The site on the helicase C-terminal domain of human DDX39A, an ATP-dependent RNA helicase, poses a problem of mixed chemistry. On its largely helical surface, methionine, alanine and leucine lie among amides and charges of both signs. A binder has to cover the nonpolar side chains while compensating their polar neighbors for any water it displaces.

Target sequence: GLQQYYVKLKDSEKNRKLFDLLDVLEFNQVIIFVKSVQRCMALAQLLVEQNFPAIAIHRGMAQEERLSRYQQFKDFQRRILVATNLFGRGMDIERVNIVFNYDMPEDSDTYLHRVARAGRFGTKGLAITFVSDENDAKILNDVQDRFEVNVAELPEEIDIST

Starting minibinder, 74 residues: QRFKYSDDQINFLFRVIDRLDEVDDSGSKARILREFLSPASDDFLREFLRIFGSIGSVYNSDKIQRELEFFRRR

The predicted pose of the binder on its target:
């Protein structure tokens, strides 16, 4: 099964919350989706400088570079992937333990595509989505209505053992 | 130390990045960059230049690089 949560917070609170969650969550691999190439590169560098094993992949990279970096992620050389939308350009993104929508996806189709990466055989997947403004909330409501799912608020005492 | 950047320093970086992404031309980006960095404290400027300098090649702009170099000397 897939567990889906949201966190309501200001955009300015996203980095602290992400770092706190990465410190307490157990995972082999995580994907963190961001909205722009520049945010992707900045977040990945911040994570690396704080000793998180992160690597960036974004649409501004040549295909050969994207595939090379993805291989490093697949081989567990880097266990955290920070990415813009990874899509249909010969990259088949394998399932991971946790998916973060650090930035809300642009629509419900993109949401589904991203969270479908959460969950490996024999384990529950975890998807955590940050909601920082009214447009984000609208998209989350569209997701819940369209796919007939409930996305609960992440509890403050994190229940990460499931 | 694990968190060598304050939340305010990181948020300043992301605000600048987002604002630069709102315009298309390098002259406007360079002007915006100057507007943000001129009043910035030494701490914010130092963090910004360290991280943004490493990712600034995405902008591929002589105008932006001249602004960065000007502020590196401040």
């Amino acid at each position: 099964g897939l567990q889906q949560y949201y966190v309501k917070l200001k955009d300015s609170e996203k980095n602290r919350k992400l770092f706190d969650l990465l410190d307490v969550l157990e995972f082999n691999q995580v994907i963190i989706f961001v909205k722009s190439v520049q945010r992707c590169m900045a977040l990945a560098q911040l994570l690396v400088e704080q000793n998180f094993p992160a690597i960036a992949i974004h649409r501004g990279m040549a295909q050969e570079e994207r595939l090379s970096r993805y291989q490093q992620f697949k081989d567990f050389q880097r266990r955290i992937l920070v990415a813009t939308n990874l899509f249909g350009r010969g990259m088949d993104i394998e399932r991971v333990n946790i998916v973060f929508n650090y930035d809300m996806p642009e629509d419900s189709d993109t949401y589904l595509h991203r969270v479908a990466r959460a969950g490996r055989f024999g384990t529950k997947g975890l998807a955590i989505t940050f909601v920082s403004d009214e447009n984000d909330a609208k998209i989350l409501n569209d997701v819940q209505d369209r796919f007939e799912v409930n996305v609960a608020e992440l509890p403050e005492e994190i229940d990460i053992s499931t | 130390q694990r968190f060598k950047y304050s939340d305010d320093q990181i948020n300043f970086l992301f605000r600048v990045i987002d604002r630069l992404d709102e315009v298309d031309d390098s002259g406007s980006k360079a002007r915006i960059l100057r507007e943000f960095l001129s009043p910035a404290s030494d701490d914010f400027l130092r963090e910004f230049l360290r991280i943004f300098g490493s990712i600034g090649s995405v902008y591929n702009s002589d105008k932006i690089q001249r602004e960065l170099e000007f502020f590196r000397r401040r």

All structures and binding changes here are computed, not measured in a laboratory. Substitutions are always in the binder, and target residues are identified as such. The starting design is the first running best.

## Trial 1

Valine in place of Ile51, leucine in place of Ile55 and valine in place of Ile64: good idea or bad idea for binding?

Result: Bad idea; predicted binding drops. In helix 3, Val51 still meets target Leu46 and Leu55 still covers target Met41 and Ala42, while position 64 in helix 4 stays off the interface. Binder Tyr5 loses its hydrogen bond to target Glu49, but the contacts single out no culprit.

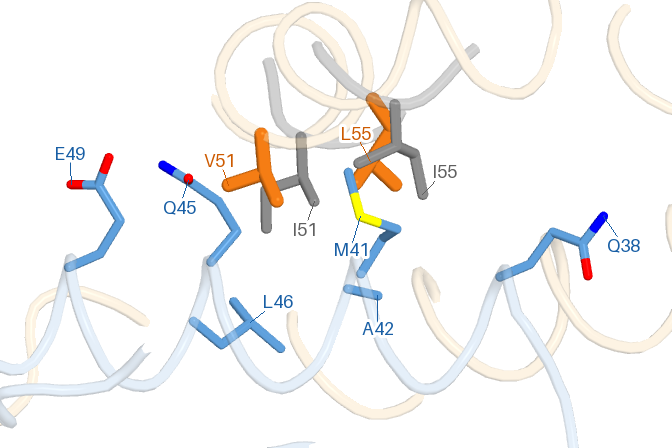
Leucine in place of Ile55 and valine in place of Ile51 (old side chains gray, new orange), with target Met41, Ala42 and Leu46 (blue). In every panel, a dashed line is a polar contact in that particular model; the text goes by what most predictions agree on, which may be fewer bonds.

## Trial 2

Would a variant with arginine in place of Phe3 and phenylalanine in place of Tyr5 beat the running best?

Result: Probably not; they are predicted to be even. In the N-terminal loop, Arg3 gives up target Phe19 for Glu49. Phe5 still touches target Leu46 and Glu49 but lacks the hydroxyl that bonded to the latter. New backbone hydrogen bonds may compensate.

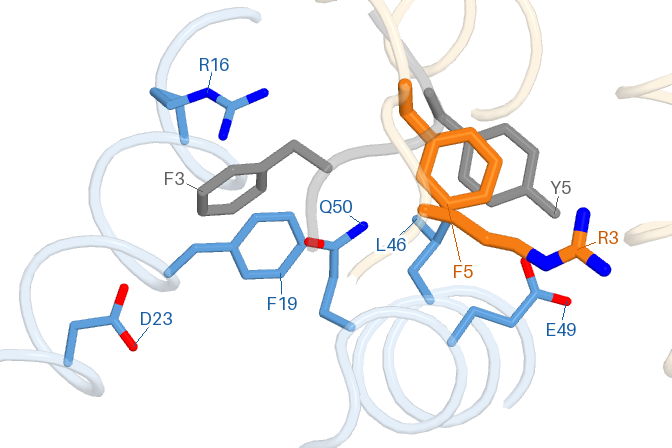
Phenylalanine in place of Tyr5 and arginine in place of Phe3, with target Phe19, Leu46 and Glu49.

## Trial 3

Is binding enhanced by tyrosine in place of both Phe3 and Ile51?

Result: No, predicted binding is diminished. Tyr3 keeps its predecessor's partners and adds target Arg16, while Tyr51 spreads beyond target Leu46 to Gln45 and Glu49. Binder Lys4 and Tyr5 both lose target Glu49, so the ring at 51 may be crowding the loop.

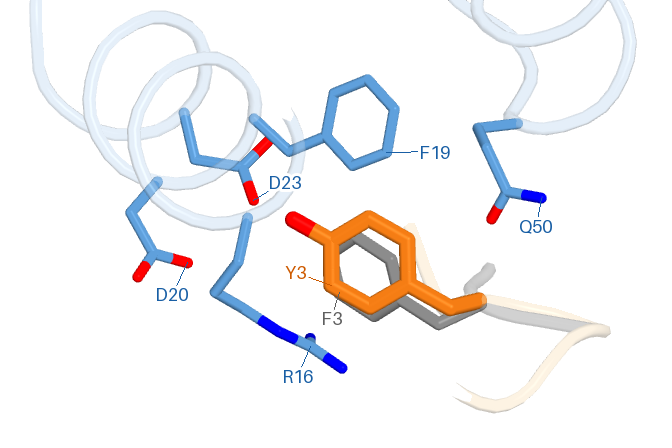
Tyrosine in place of Phe3, with target Arg16, Phe19 and Gln50.

## Trial 4

With isoleucine in place of Leu13, lysine in place of Arg50 and valine in place of Ile55, does the binder hold more tightly?

Result: No, computed binding is essentially unchanged. Position 13 in helix 1 only grazes the target either way, and Val55 retains target Met41 and Ala42 while adding Gln38. Lys50 in helix 3 loses arginine's salt bridge to target Glu49, suggesting that the pairing is dispensable.

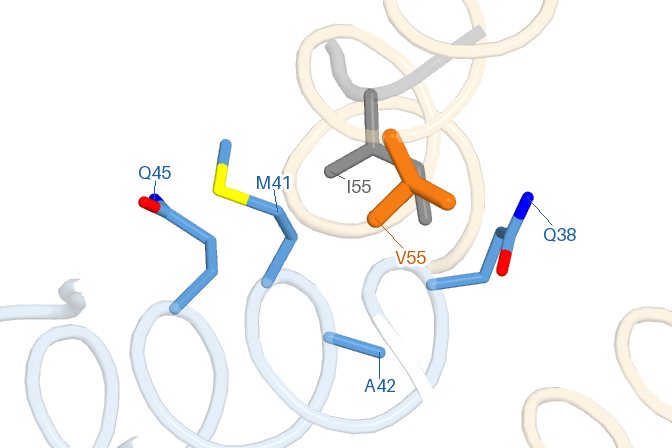
Valine in place of Ile55, with target Gln38, Met41 and Ala42.

## Trial 5

Tyrosine in place of Arg2, tryptophan in place of Ile10 and serine in place of Asp21: good idea or bad?

Result: Bad; modelled binding falls. In helix 1, Trp10 adds target Phe19 to isoleucine's partners, Asn15 and Leu46, and Ser21 hydrogen-bonds to target Gln38, which aspartate simply touched. Loop residue Tyr2 forfeits a salt bridge to target Asp23. That loss or tryptophan's bulk could be responsible.

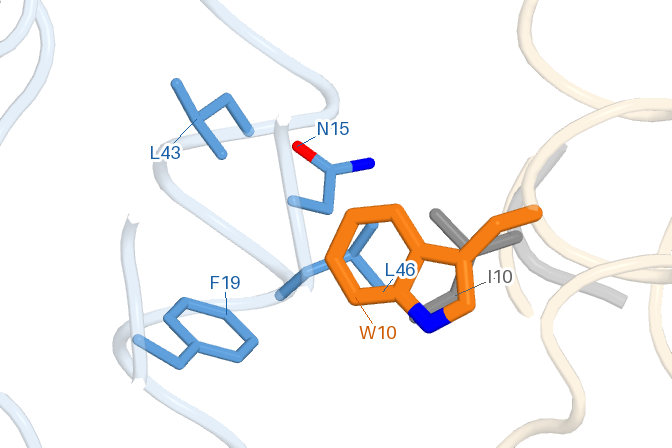
Tryptophan in place of Ile10, with target Asn15, Phe19 and Leu46.

## Trial 6

Would glutamine in place of Asp7, leucine in place of Asn11 and tryptophan in place of Ser54 outdo the running best?

Result: Probably not; the variant is predicted to fall far short. Previously, helix 1 residues Asp7 and Asn11 made a salt bridge to target Arg16 and a hydrogen bond to target Ser12, respectively, while Ser54 in helix 3 brushed target Gln45. The variant cannot be placed reliably on the target, so the cause remains open.

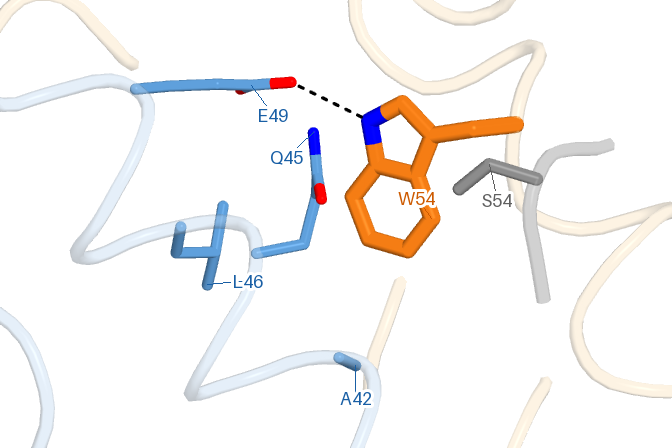
Tryptophan in place of Ser54, with target Ala42, Gln45 and Leu46.

## Trial 7

Do arginine in place of Lys4, glycine in place of Pro39 and alanine in place of Glu67 enhance binding?

Result: No, predicted binding is essentially unaltered. Arg4 trades contact with target Glu49 for a backbone hydrogen bond to target Gln50, perhaps an even exchange. Loop position 39 and helix 4 position 67 have no lasting target contact before or after.

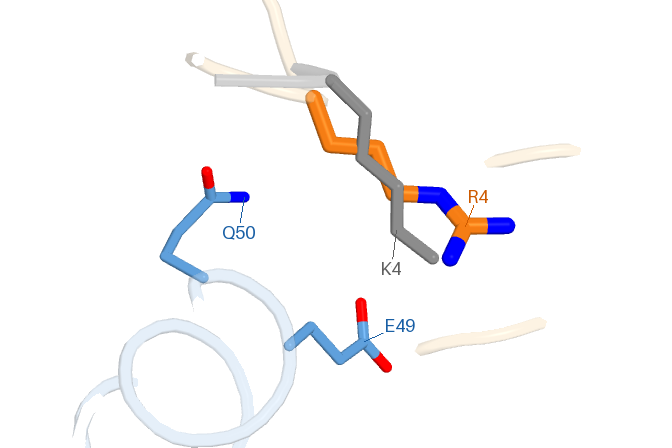
Arginine in place of Lys4, with target Glu49 and Gln50.

## Trial 8

Does tyrosine in place of both Lys4 and Asn11 give tighter binding?

Result: No; computed binding is weaker. Tyr4 moves from target Glu49 to Gln50. Tyr11 lies against target Asp11 and Ser12 but loses asparagine's hydrogen bond to that serine's backbone. A short amide may fit better, although binder Tyr5 also lets go of target Glu49.

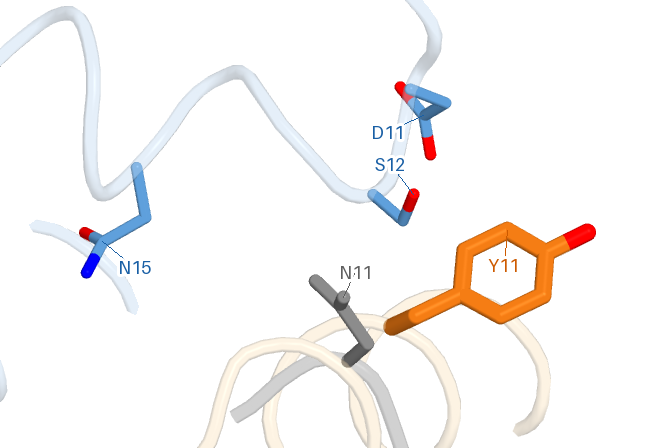
Tyrosine in place of Asn11, with target Asp11, Ser12 and Asn15.

## Trial 9

Tyrosine in place of Arg50 and leucine in place of Ile55: good idea or bad?

Result: Neither, really. Predicted binding holds steady. Tyr50 only skims target Glu49, again removing the salt bridge, and Leu55 preserves the nonpolar contact with target Met41 and Ala42. This hints that leucine alone does not explain the drop in trial 1.

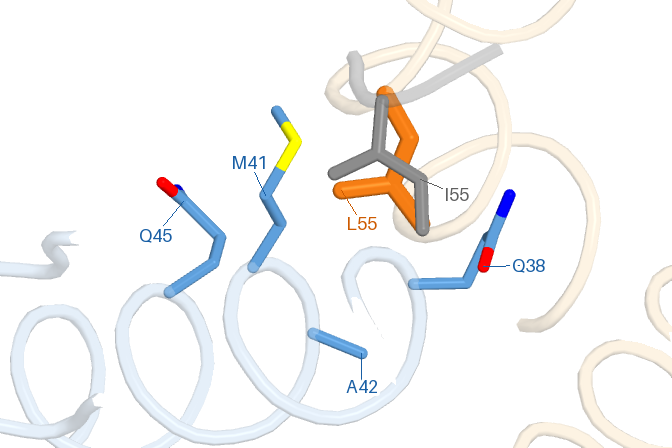
Leucine in place of Ile55, with target Met41 and Ala42.

## Trial 10

If built, would a variant with valine in place of Ile10 and histidine in place of Ile55 beat the running best?

Result: Probably not; a tie is expected. The shorter Val10 still reaches target Asn15 and Leu46. His55 keeps isoleucine's partners and adds hydrogen bonds to target Gln45 and the backbone of target Met41, which may merely repay the cost of burying a polar ring. The starting design remains the running best.

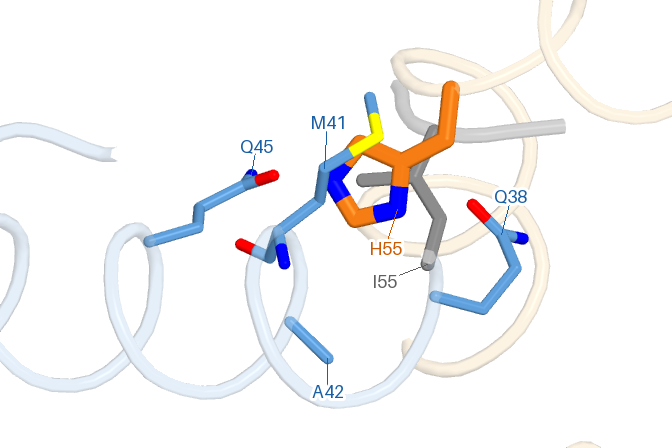
Histidine in place of Ile55, with target Met41, Ala42 and Gln45.

## Trial 11

Is binding enhanced by arginine in place of Phe3, valine in place of Gly56 and serine in place of Val58?

Result: Yes, predicted binding is enhanced, and all three substitutions carry forward. In helix 3, Ser58 stays against target Met41 and hydrogen-bonds to target Gln38, which valine's side chain could only touch. Val56 makes no steady target contact but may stiffen the helix relative to glycine. Arg3 leaves target Phe19 and Gln50 to sit near the like charge of target Arg16. The helix changes seem the likelier help, though neither is tested alone.

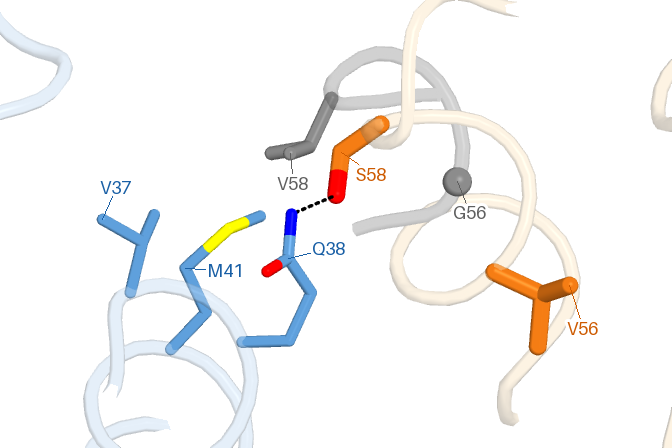
Serine in place of Val58 and valine in place of Gly56, with target Val37, Gln38 and Met41.

## Trial 12

With leucine in place of Gln1 and histidine in place of Ser58, is binding tighter than in the new running best?

Result: No; modelled binding is weaker. The N-terminal residue goes from grazing target Asn51 to lying against target Asp20 and Asp23, poor partners for leucine. His58 keeps a hydrogen bond to target Gln38 and adds target Val37, but binder Phe14 and Asp21 lose contacts. The larger ring may disturb how helix 1 sits.

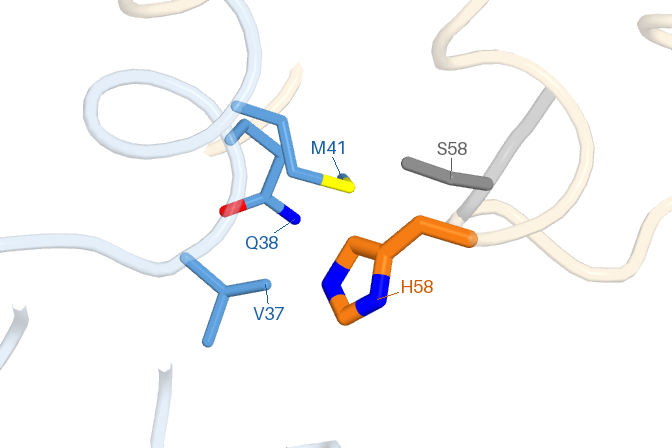
Histidine in place of Ser58, with target Val37, Gln38 and Met41.

## Trial 13

Phenylalanine in place of Tyr5, valine in place of Ile10 and asparagine in place of Ser54: good idea or bad?

Result: Good idea; predicted affinity rises, making this the running best. Phe5 sheds a hydrogen bond to target Gln45, keeps target Leu46 and Glu49, and adds Gln50. Val10 stays on target Leu46, and Asn54 just reaches target Met41 and Gln45, where serine had no steady contact. Phe5 and Val10 each appeared in neutral trials, so the gain may depend on Asn54 or on the combination.

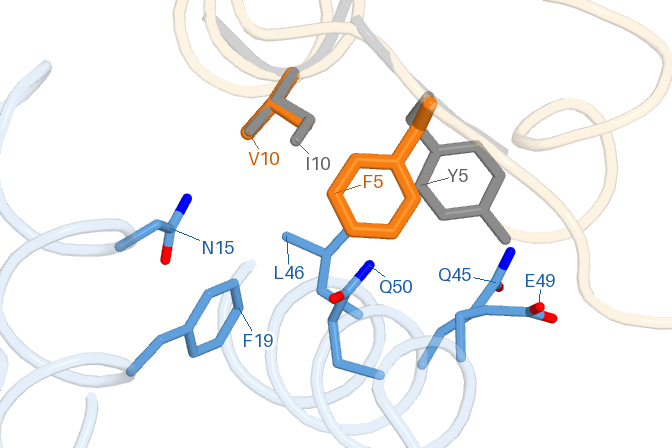
Phenylalanine in place of Tyr5 and valine in place of Ile10, with target Leu46, Glu49 and Gln50.

## Trial 14

Would tyrosine in place of both Arg3 and Phe5, with phenylalanine in place of Ser58, beat the running best?

Result: Probably not; it is predicted to fall short. Unlike Arg3, Tyr3 engages target Arg16, Phe19 and Asp20, and Tyr5 gains a hydrogen bond to target Glu49. Phe58, however, covers target Val37, Gln38 and Met41 without serine's hydrogen bond, and binder Asp21 loses target Ser36. Those losses may outweigh the loop's gains.

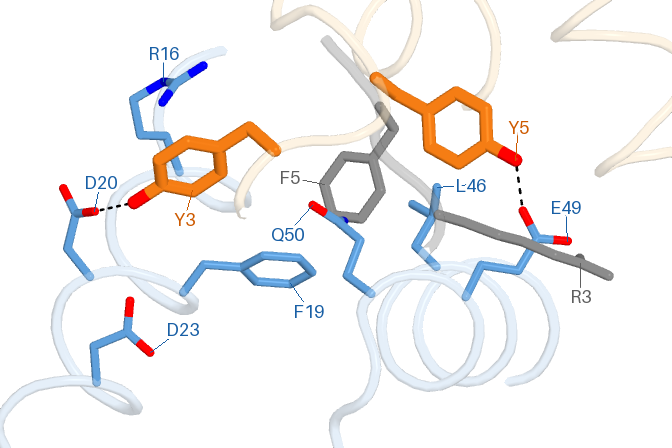
Tyrosine in place of Arg3 and Phe5, with the old binder overlaid on the new pose beside target Phe19, Asp20 and Glu49.

## Trial 15

Do alanine in place of Phe5 and asparagine in place of Asp18 enhance binding?

Result: Yes, computed binding is enhanced, and both substitutions are kept. In helix 1, Asp18 paired with target Arg39 but sat near the negative charge of target Asp11. Neutral Asn18 hydrogen-bonds to both, plausibly relieving repulsion. Ala5 gives up the ring's contacts for a backbone hydrogen bond to target Glu49. Either change could contribute.

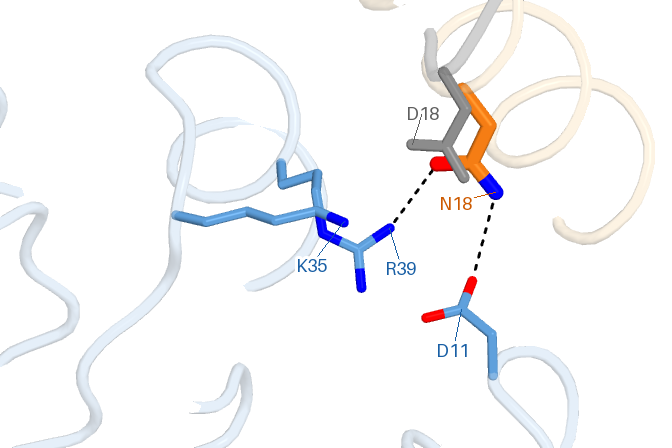
Asparagine in place of Asp18, with target Asp11, Lys35 and Arg39.

## Trial 16

Do tyrosine in place of Ala5, isoleucine in place of Val10 and glutamate in place of Ser58 tighten binding?

Result: No; predicted binding is far weaker. The binder shifts on the target. Tyr5 reaches target Leu46 and Ile10 adds target Asn15, but Glu58 loses serine's hold on target Gln38 and Met41, and Asn18 no longer bonds to target Asp11. A long, charged side chain may be hard to accommodate at 58, though its effect is not isolated.

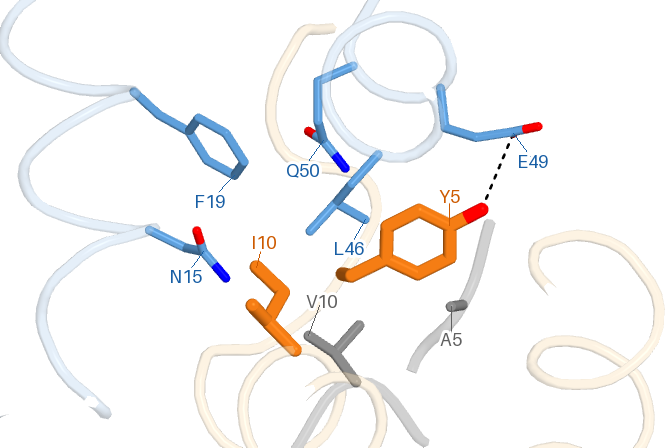
Isoleucine in place of Val10 and tyrosine in place of Ala5, with target Asn15, Leu46 and Glu49.

## Trial 17

Phenylalanine in place of Ala5, aspartate in place of Asn18 and glutamate in place of Ser38: good idea or bad?

Result: Bad idea; predicted binding drops, and the running best stands. Phe5 regains target Leu46 and Gln50, and Asp18 restores both the salt bridge to target Arg39 and the like-charge approach to target Asp11. Binder position 38 in helix 2 stays off the interface. Reversing trial 15 supports its lesson without separating its substitutions.

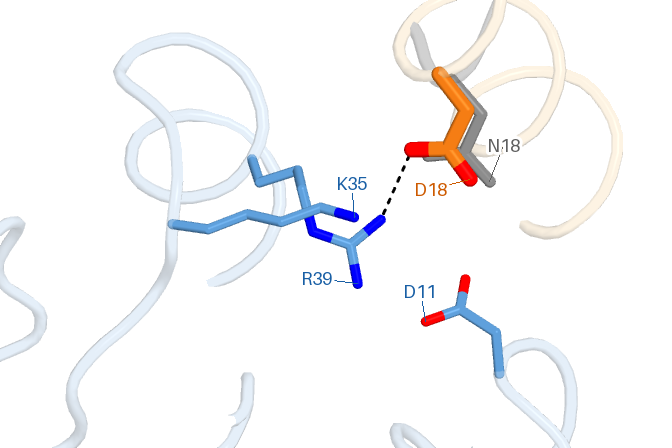
Aspartate in place of Asn18, with target Asp11, Lys35 and Arg39.

## What the target favors

The overall best comes from trial 15 and is predicted to bind far better than the start, with a confidently modelled interface. It carries Arg3, Ala5, Val10, Asn18, Asn54, Val56 and Ser58.

Final sequence: QRRKASDDQVNFLFRVINRLDEVDDSGSKARILREFLSPASDDFLREFLRIFGNIVSSYNSDKIQRELEFFRRR

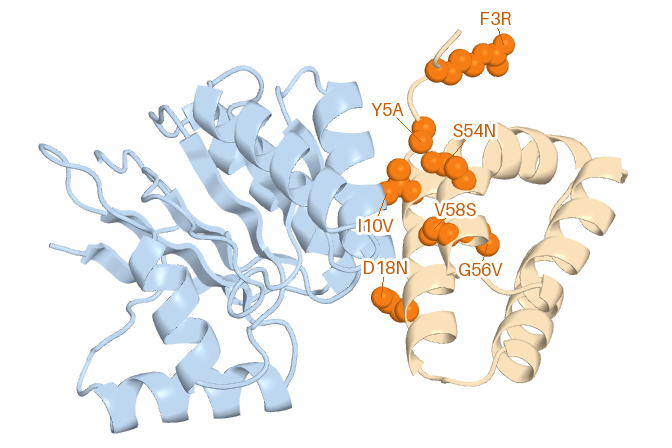
The final complex, with the target pale blue, the binder pale orange and side chains changed from the start as orange spheres.

The predictions favor a nonpolar center built from binder helices 1 and 3. Val10, Phe14 and Phe52 gather around target Leu46, Phe14 also meets target Arg39 and Ala42, and Ile55 covers target Met41 and Ala42. Binder Ile17 and Tyr59 flank target Gln38. Position 55 tolerates several side chains, whereas Ile51, whose backbone bonds to target Gln45, seems best retained.

Around that center, they favor compact residues that hydrogen-bond: Ser58 to target Gln38, neutral Asn18 between target Asp11 and Arg39, Asp21 to target Ser36, and the backbone of Ala5 to target Glu49. Aromatic contacts from the binder's loop and the Arg50 salt bridge appear dispensable.

The predictions disfavor rings or glutamate at binder position 58, a negative charge at 18, tryptophan at 10 and bulky replacements for Asn11. Because every substitution is tried alongside others, each of these preferences remains an inference.